# Antibody contacts with RuvC

The target is the Holliday junction resolvase RuvC: MFLLYKKINNMKILAIDPGTLKSGWVLYDTKTHEILDKGVTDNFGLKLWIKSNVGENTFDATAVEMIASYGMAVGREVFETCLYIGQIMQLMDDNHIPCDLVFRRDVKQAICNNGKAKDPQIRQALIDQFPKTGGGAKPQIGNKKQPGRLYGVTSHIWAALGVAITFAKKKTNTNQT

The starting antibody Fv, with heavy (HC) and light (LC) chains each numbered sequentially: VH: EVQLQQSGAELVKAGASVKLSCPASGLTFTNGYVHWVKQRPEQGLEWIGRIFTVLGLKKFDPKFQGKATITADTSSNTAYLQLSSLTSEDTAVYYCARAKLGGWGYWGQGTTLTVSS VL: DIQMTQSSSSFSVSLGDRVTITCKATEDVNNRLAWYQQKPGSAPRLLISGASTLQTGVPSRFSGSGSGKDYTLSITSLQTEDVATYYCQQRYYLPWTFGGGTKLEIK

In silico complex, binder last:
């Protein structure tokens, strides 16, 4: 197989699962396949944090989950989330950092090979992709004595991790073409 | 004008603790990290750690975990570095710094710490 | 930790010389490399970020280049105010680490 991974293997991705008031996020390193940092943070504080990390040159690209209505009426919260996504996109554009939107269906397809996968299936498929380096029954997560690479990942951060890996797979396919 | 006006020189006995300050002006304190850097005359520059001021998020070089504590006070726009259980190896100049455009473009003038036996 | 090596600790230089300072990382740092100038009694001054991006107010005789593990700071037509110690810093993997420094001295 062609040596297609060299550029992908040296990329730090900031991935975001945006919410109305708080967003989940992960800083993912494609070279080491590690979560360098993660959190669930209020949207105002997170925007300041992202701007500061642009100034620190911390990441190479961003990936933001985009919401869809699926033909249903949407409330104010969806519009407010879209405005927040727009603020992130503008910040990245102003600083010449690639910013891709990733839909949840694309995450499901990329992670589970199933566009209709449910959250537990997505989480398990993510766990399966990480090395068993920790302690306990789920060594990819591990425990406090022997943390795995997924130690401390909570429900909102799982979604952001799915976005990060989906984006990384998209960059691999684009580079092959 | 951006200024990081560090506290003055300190002479402290081995075994004690010290708290160095980095008051900031001319910038929005809550919009960034404050970094701390150690420089010994023969040893060059070492990154100690950082704090993201508005959220209090901290990272340290593992070599300084347990030695250094970094805090920030957003009401006074001041970051602090506390060093515990001082030894002669802690004698150094300590800088605070903040990012500008992918590097640390804002530096304090440095605080000289001397640890006496 | 990523080690940063500056192969020469000092250079003896003449005014007007072209000076080249090298910095080698133990791992690929993806152009997350900064160069600082430091004069005695002063804090470091950022010259270059992102391996090659010249900072505002830094003379154009300074330039940076390199990629991967190998980076270079160049000064064309050396001036008296360029006599200082120069440090590289990688900013890709924590902890961020500096080179040991390269001191320029006038012959």
């Amino acid at each position: 197989m062609f040596l297609l991974y060299k550029k992908i293997n040296n990329m730090k991705i900031l991935a975001i699962d945006p919410g109305t008031l708080k967003s989940g996020w992960v800083l993912y390193d494609t070279k080491t396949h590690e979560i360098l940092d993660k959190g669930v943070t209020d949207n105002f504080g997170l925007k300041l944090w992202i701007k500061s990390n642009v100034g620190e040159n911390t990441f190479d690209a961003t990936a933001v989950e985009m919401i869809a209505s699926y033909g249903m009426a949407v409330g104010r919260e969806v519009f407010e989330t879209c405005l927040y996504i727009g603020q992130i996109m503008q910040l990245m554009d102003d600083n010449h950092i690639p910013c891709d939107l990733v839909f949840r269906r694309d995450v499901k397809q990329a992670i589970c090979n199933n566009g209709k996968a449910k959250d537990p299936q997505i989480r398990q498929a993510l766990i399966d992709q990480f090395p068993k380096t920790g302690g306990g029954a789920k060594p990819q997560i591990g425990n406090k004595k022997q943390p795995g690479r997924l130690y401390g990942v909570t429900s909102h951060i799982w979604a952001a991790l799915g976005v990060a890996i989906t984006f990384a797979k998209k960059k691999t396919n684009t580079n092959q073409t | 004008e951006v200024q990081l006006q560090q506290s003055g020189a300190e002479l402290v006995k081995a075994g004690a603790s010290v708290k160095l300050s980095c008051p900031a002006s001319g910038l929005t304190f809550t919009n960034g990290y404050v970094h701390w850097v150690k420089q010994r005359p023969e040893q060059g520059l070492e990154w100690i750690g950082r704090i993201f001021t508005v959220l209090g998020l901290k990272k340290f070089d593992p070599k300084f975990q347990g030695k250094a504590t970094i805090t920030a006070d957003t009401s006074s726009n001041t970051a602090y570095l506390q060093l515990s259980s001082l030894t002669s190896e802690d004698t150094a100049v300590y800088y605070c710094a903040r990012a500008k455009l992918g590097g640390w473009g804002y530096w304090g003038q440095g605080t000289t710490l001397t640890v006496s036996s | 930790d990523i080690q940063m090596t500056q192969s020469s600790s000092s250079f003896s230089v003449s005014l007007g010389d072209r000076v080249t300072i090298t910095c080698k990382a133990t791992e690929d740092v993806n152009n997350r490399l900064a160069w600082y100038q430091q004069k005695p009694g002063s804090a470091p001054r950022l010259l270059i970020s992102g391996a090659s991006t010249l900072q505002t107010g830094v003379p154009s005789r300074f330039s940076g280049s390199g990629s991967g593990k190998d980076y270079t700071l160049s000064i064309t037509s050396l001036q008296t105010e360029d006599v200082a110690t120069y440090y590289c810093q990688q900013r890709y993997y924590l902890p961020w680490t500096f080179g040991g420094g390269t001191k320029l001295e006038i012959k």

All structures and binding effects described here are computed predictions, and none has been measured.

## The helical face and its margins

With HC Tyr33→Gln + HC Leu101→His + LC Tyr93→Phe, predicted affinity falls sharply below that of the starting design, our first reference. HC Tyr33 normally hydrogen bonds to target Trp49 and Asn53 and packs against Ser52, Asn53 and Glu56. LC Tyr93 hydrogen bonds to target Asp29, which phenylalanine's side chain cannot do, while HC Leu101 only grazes target Gly55. The variant cannot be placed reliably on RuvC, so its contacts are unknown, and no single mutation can be blamed.

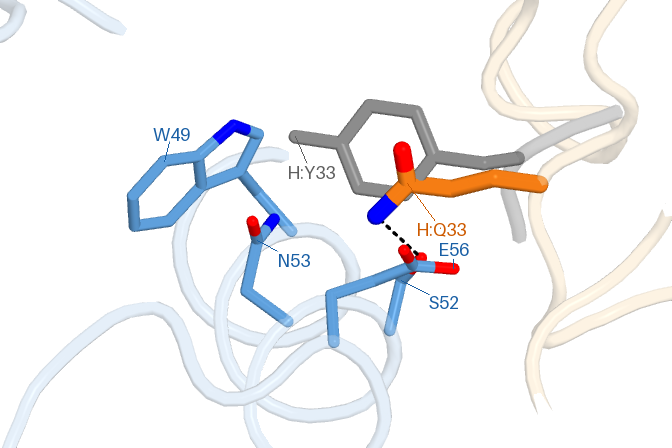
HC Tyr33→Gln near target Trp49, Ser52, Asn53 and Glu56, with the old side chain gray, the new one orange and the target blue. Here and below, any dashes link polar atoms that lie close in one sampled model; the text follows the consensus of the predictions, so the two can differ.

HC Gly102→Leu + LC Ser52→Thr is predicted to strengthen binding and becomes the reference. The glycine's backbone hydrogen bond to target Gly55 gives way to leucine packing against Gly55 and Asn57. LC position 52 has no lasting target contact with either residue. The added packing may help, but the two mutations are not tested separately.

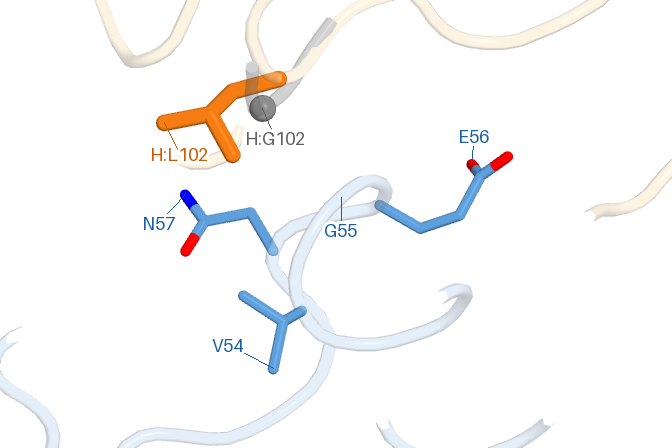
HC Gly102→Leu beside target Gly55, Glu56 and Asn57.

HC Leu55→Ile + HC Leu57→His + LC Tyr93→Ser is expected to hurt, so the reference stays. HC Ile55 keeps contact with target Gly45 and adds Thr41 and Trp49. HC His57 packs against target Trp25 and hydrogen bonds to Asp37. However, LC Ser93 loses the tyrosine's hydrogen bond to target Asp29 and its packing on Asp29 and Thr32, which may outweigh those additions.

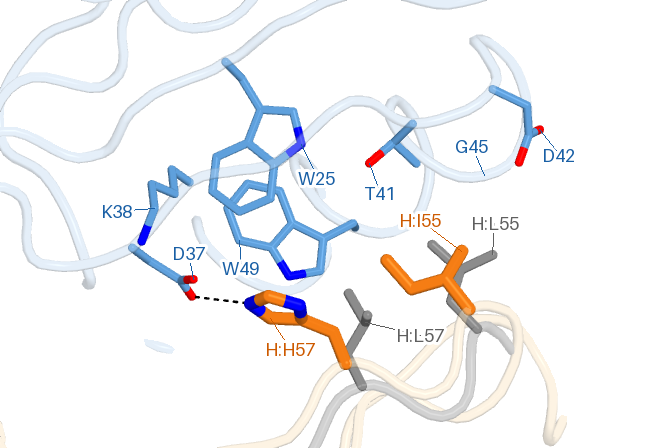
HC Leu55→Ile and HC Leu57→His near target Trp25, Asp37, Thr41, Gly45 and Trp49.

## The Phe44 patch and the Glu56 site

Predicted affinity rises with HC Val54→Tyr + HC Leu101→Asn + HC Leu102→Gly, and all three carry forward. In CDR-H2, valine hardly reaches target Leu48, whereas tyrosine covers Phe44, Gly45 and Leu48. An aromatic ring suits this nonpolar patch and is the likeliest contributor. HC Asn101 makes no stable target contact, and restoring HC Gly102 gives up the leucine's packing.

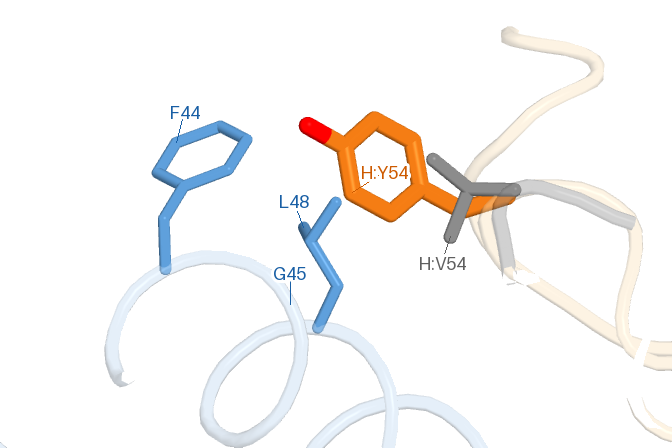
HC Val54→Tyr against target Phe44, Gly45 and Leu48.

HC Ala99→Ser scores below the new reference in the prediction and is dropped. Alanine packs against target Glu56. Serine hydrogen bonds to it instead, but HC Trp104 loses its own bond to that carboxylate. Since Glu56 already has several polar partners, another may add too little to repay the cost of taking a hydroxyl out of water.

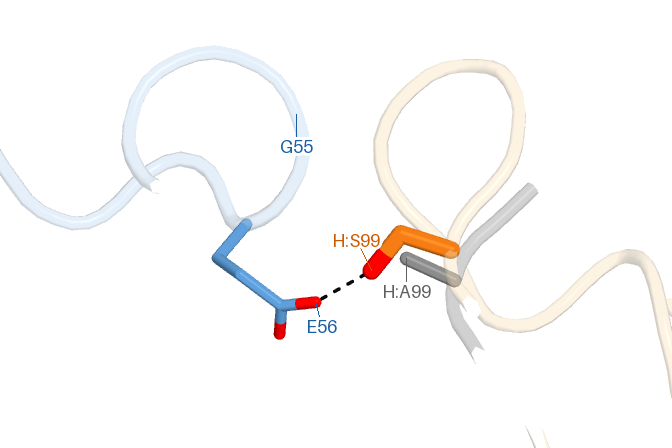
HC Ala99→Ser beside target Gly55 and Glu56.

For HC Tyr54→Arg, predicted binding is much weaker, and tyrosine stays. Arginine still packs against target Phe44 and Leu48 but loses Gly45, and its charge finds no acidic partner. A flexible, charged side chain is probably a poor substitute for a ring on this surface.

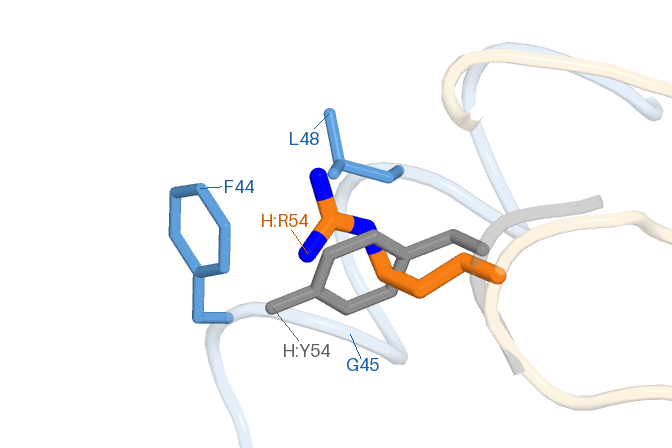
HC Tyr54→Arg against target Phe44, Gly45 and Leu48.

## The target's aspartates and the surfaces beside them

HC Lys59→Arg + LC Arg32→His leaves predicted affinity about the same, and the reference is unchanged. HC Arg59 preserves the salt bridge to target Asp37. In CDR-L1, histidine keeps the hydrogen bond to the backbone of target Asn57 and replaces the Asp60 salt bridge with a hydrogen bond and packing. Both partners remain engaged, which may explain the tolerance.

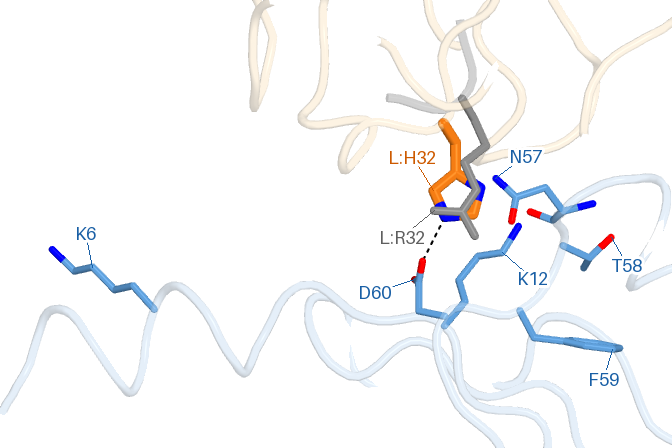
LC Arg32→His near target Asn57, Phe59 and Asp60.

HC Leu55→Tyr + HC Ala99→Met + LC Arg32→Lys is predicted to weaken binding greatly and is discarded. HC Tyr55 adds hydrogen bonds to target Asp42 and the Leu46 backbone. HC Met99 packs against target Gly55 as well as Glu56, but the bond from HC Trp104 to Glu56 disappears. LC Lys32 merely rests against target Asn57, losing both the backbone bond and the Asp60 salt bridge. The new contacts apparently cannot compensate.

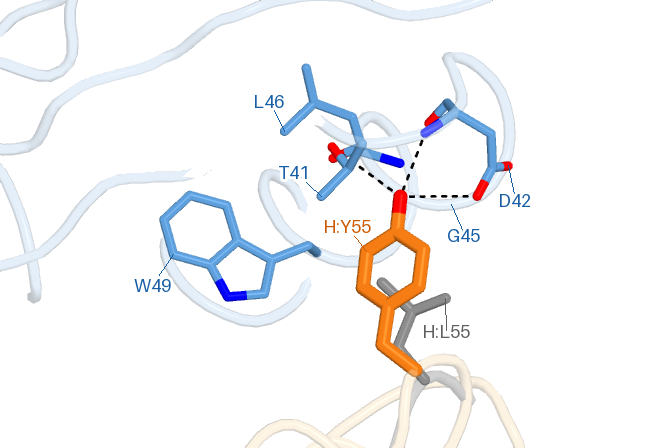
HC Leu55→Tyr near target Thr41, Asp42, Gly45 and Leu46.

Predicted affinity falls steeply with HC Tyr54→Gln, which is also set aside. Glutamine retains only target Leu48, releasing Phe44 and Gly45. As this side chain is neutral, charge alone cannot explain both single substitutions here. Together they suggest that the patch needs the ring's broad coverage.

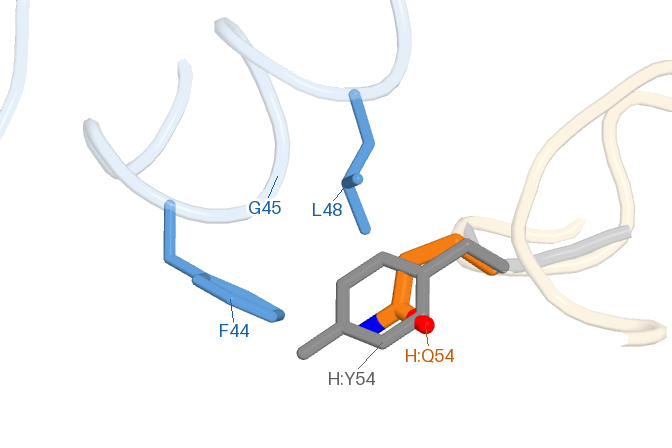
HC Tyr54→Gln against target Phe44, Gly45 and Leu48.

HC Phe52→Val + HC Tyr54→Ala + LC Tyr92→Arg is expected to hurt substantially, leaving the reference in place. HC Phe52 packs against target Leu48, Trp49 and Ser52, but valine only brushes the latter two. HC Ala54 reaches just target Leu48, so two rings have left the same helical face. LC Arg92 keeps the bonds to target Asn10 and Lys12 and gains a salt bridge with Asp29, though it also puts a positive charge close to Lys12.

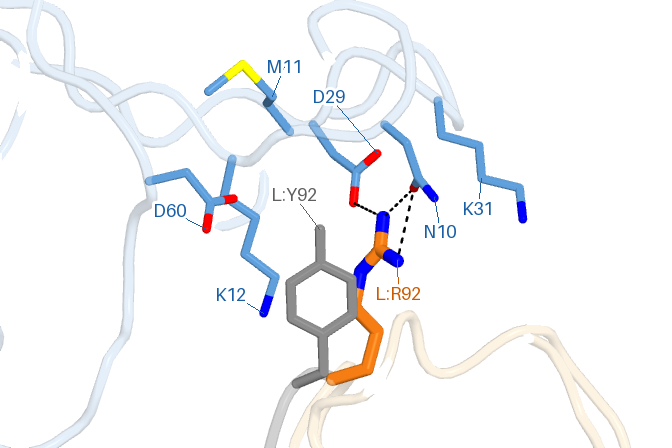
LC Tyr92→Arg among target Asn10, Lys12 and Asp29.

With HC His35→Tyr + LC Asn30→Arg + LC Arg32→Lys, predicted binding is weaker, and none is kept. HC Tyr35 hydrogen bonds to target Glu56 as histidine did and also packs against it, but HC Ala99 and HC Trp104 lose their contacts there, perhaps through crowding. LC Arg30 gains a bond to the backbone of target Asn10. LC Lys32 again misses the target's Asn57 backbone and Asp60, suggesting that positive charge alone does not reproduce arginine's geometry.

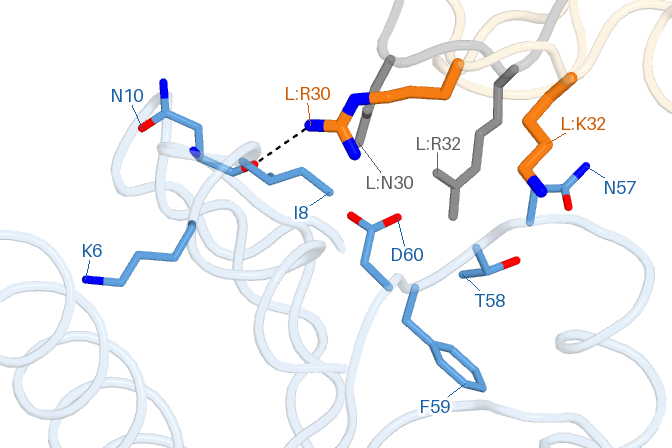
LC Arg32→Lys and LC Asn30→Arg near target Asn10, Asn57 and Asp60.

HC Leu55→Val + LC Asn31→Arg + LC Arg32→Ile scores far below the reference in the prediction and is rejected. The shorter HC Val55 loses target Gly45, and LC position 31 has no steady contact before or after. LC Ile32 packs against target Asn57, but its side chain cannot bond to that backbone or to Asp60. Either loss could contribute.

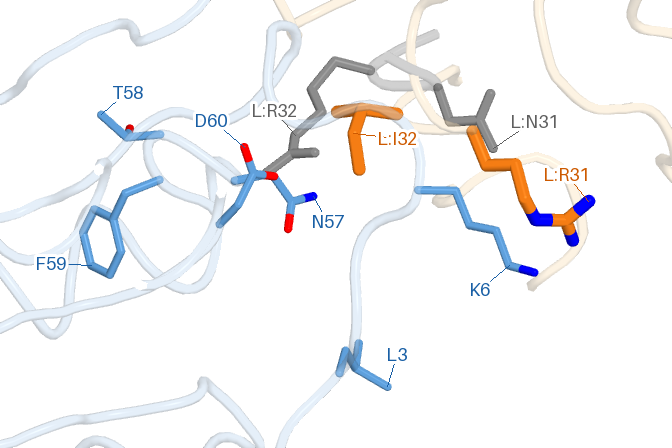
LC Arg32→Ile and LC Asn31→Arg near target Asn57, Phe59 and Asp60.

HC Leu55→Arg + HC Leu57→Ile + LC Tyr93→Ile is predicted to weaken binding, so the reference holds. HC Arg55 trades packing on target Gly45 for a salt bridge with Asp42, while HC Ile57 loses a faint contact with target Trp49. LC Ile93 cannot maintain the hydrogen bond to target Asp29. All three variants lacking this tyrosine fare worse, although each also carries other mutations.

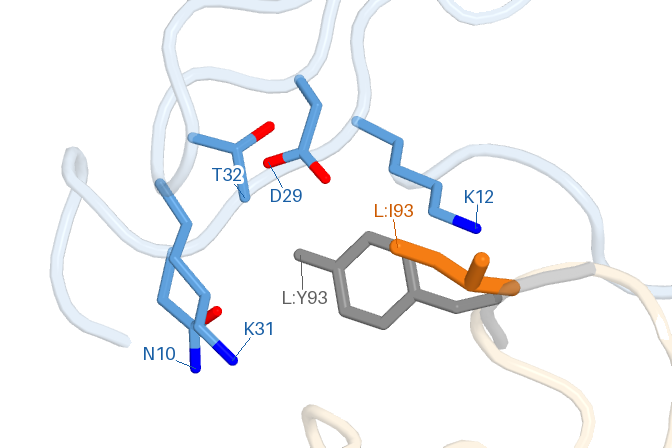
LC Tyr93→Ile near target Lys12, Asp29 and Thr32.

## The helix from Gly45 to Lys51, and Glu56

HC Asn31→Asp is expected to help and becomes the reference. In CDR-H1, asparagine only skims target Leu48 and Ser52. Aspartate packs against target Lys51, forms a salt bridge with it and makes a backbone hydrogen bond to Ser52. Because this lone mutation adds charge with almost no change in size, pairing with the lysine is the likely reason.

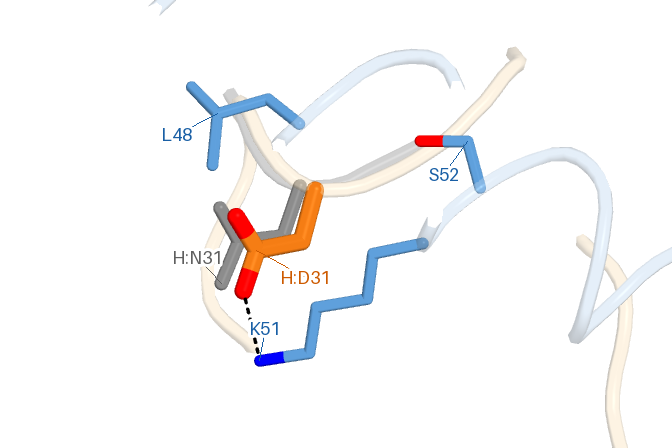
HC Asn31→Asp beside target Leu48, Lys51 and Ser52.

Predicted affinity falls sharply with HC Leu55→Ile alone, and leucine is retained. Contact shifts from target Gly45 to Thr41, and LC Asp28 loses its hydrogen bond to target Asn10. Isoleucine branches nearer the backbone and may fit differently. It did reach Gly45 in the earlier combination, however, so the contacts do not fully explain this large effect.

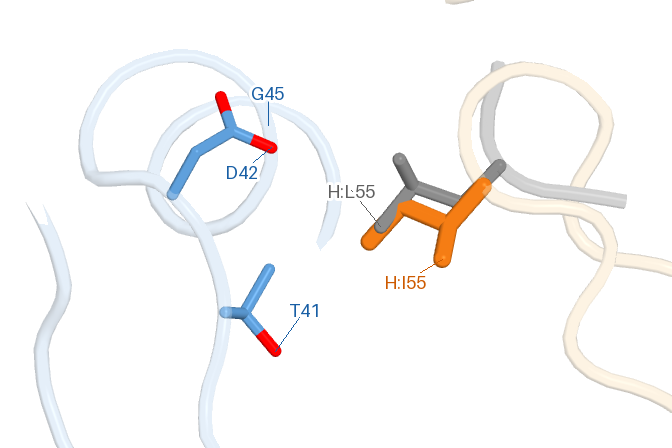
HC Leu55→Ile near target Thr41, Asp42 and Gly45.

On this reference, HC Ala99→Ser is again expected to hurt and is dropped. Serine once more exchanges packing on target Glu56 for a hydrogen bond. This time HC Trp104 keeps its bond, but LC Arg91 loses one to the Glu56 backbone, and two more distant hydrogen bonds vanish. In both settings, the hydroxyl seems to disturb an established network.

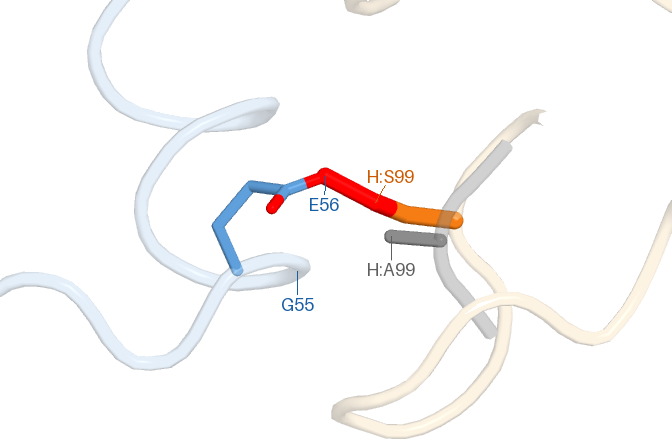
HC Ala99→Ser next to target Gly55 and Glu56.

For HC Leu55→Ile + HC Trp104→Leu, predicted binding is far weaker, and the reference stands. Neither new side chain keeps a steady target contact, so the packing on target Gly45 and the indole's hydrogen bond to Glu56 are both lost. Since the isoleucine alone already carries a large predicted penalty, the tryptophan's share is uncertain.

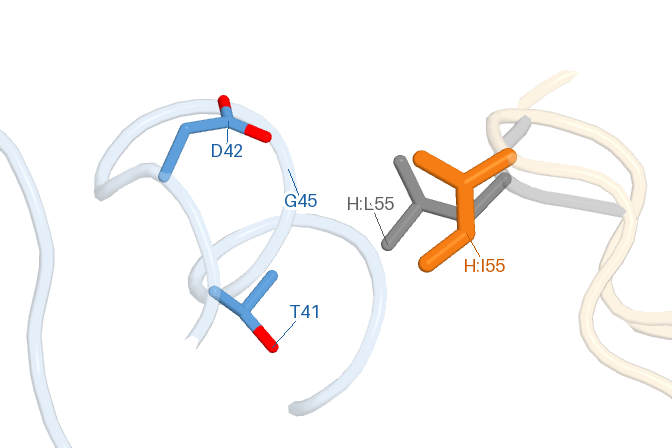
HC Leu55→Ile beside target Thr41, Asp42 and Gly45.

## The whole interface

The best design carries HC Asn31→Asp + HC Val54→Tyr + HC Leu101→Asn + LC Ser52→Thr. Its interface is modelled with confidence, and its predicted binding is far stronger than that of the starting design.

Its sequence is: VH: EVQLQQSGAELVKAGASVKLSCPASGLTFTDGYVHWVKQRPEQGLEWIGRIFTYLGLKKFDPKFQGKATITADTSSNTAYLQLSSLTSEDTAVYYCARAKNGGWGYWGQGTTLTVSS VL: DIQMTQSSSSFSVSLGDRVTITCKATEDVNNRLAWYQQKPGSAPRLLISGATTLQTGVPSRFSGSGSGKDYTLSITSLQTEDVATYYCQQRYYLPWTFGGGTKLEIK

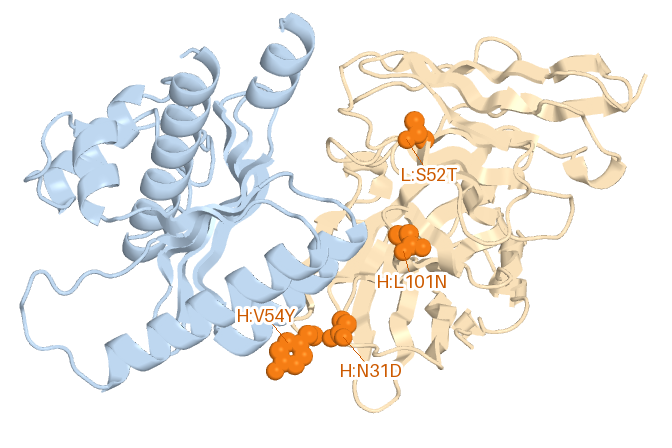
The final complex, with RuvC pale blue, the antibody pale orange and side chains that differ from the start as orange spheres.

The predictions favor aromatic coverage of the target's helical face. HC Tyr54 spans target Phe44, Gly45 and Leu48, with HC Phe52 and HC Tyr33 continuing across Trp49, Ser52 and Asn53. Beside them, the preferred residues are leucine at HC position 55, against target Gly45, and aspartate at HC position 31, facing target Lys51.

Target Glu56 appears best served by HC His35, HC Trp104 and LC Arg91, with a small, nonpolar HC Ala99 alongside. LC position 32 favors a side chain that engages both the target's Asn57 backbone and Asp60, as arginine and histidine do. LC Tyr92 and LC Tyr93 hold target Asn10, Lys12 and Asp29. The evidence for individual residues is firmest at HC positions 31, 54, 55 and 99, where single mutations isolate the effect.

The predictions argue against replacing the HC Tyr54 ring with a flexible polar side chain, exchanging HC Leu55 even for its isomer, or adding a hydroxyl at HC position 99. More tentatively, they discourage extra bulk around target Glu56 and any new contact gained at the expense of the bonds to target Asp29 and Asp60.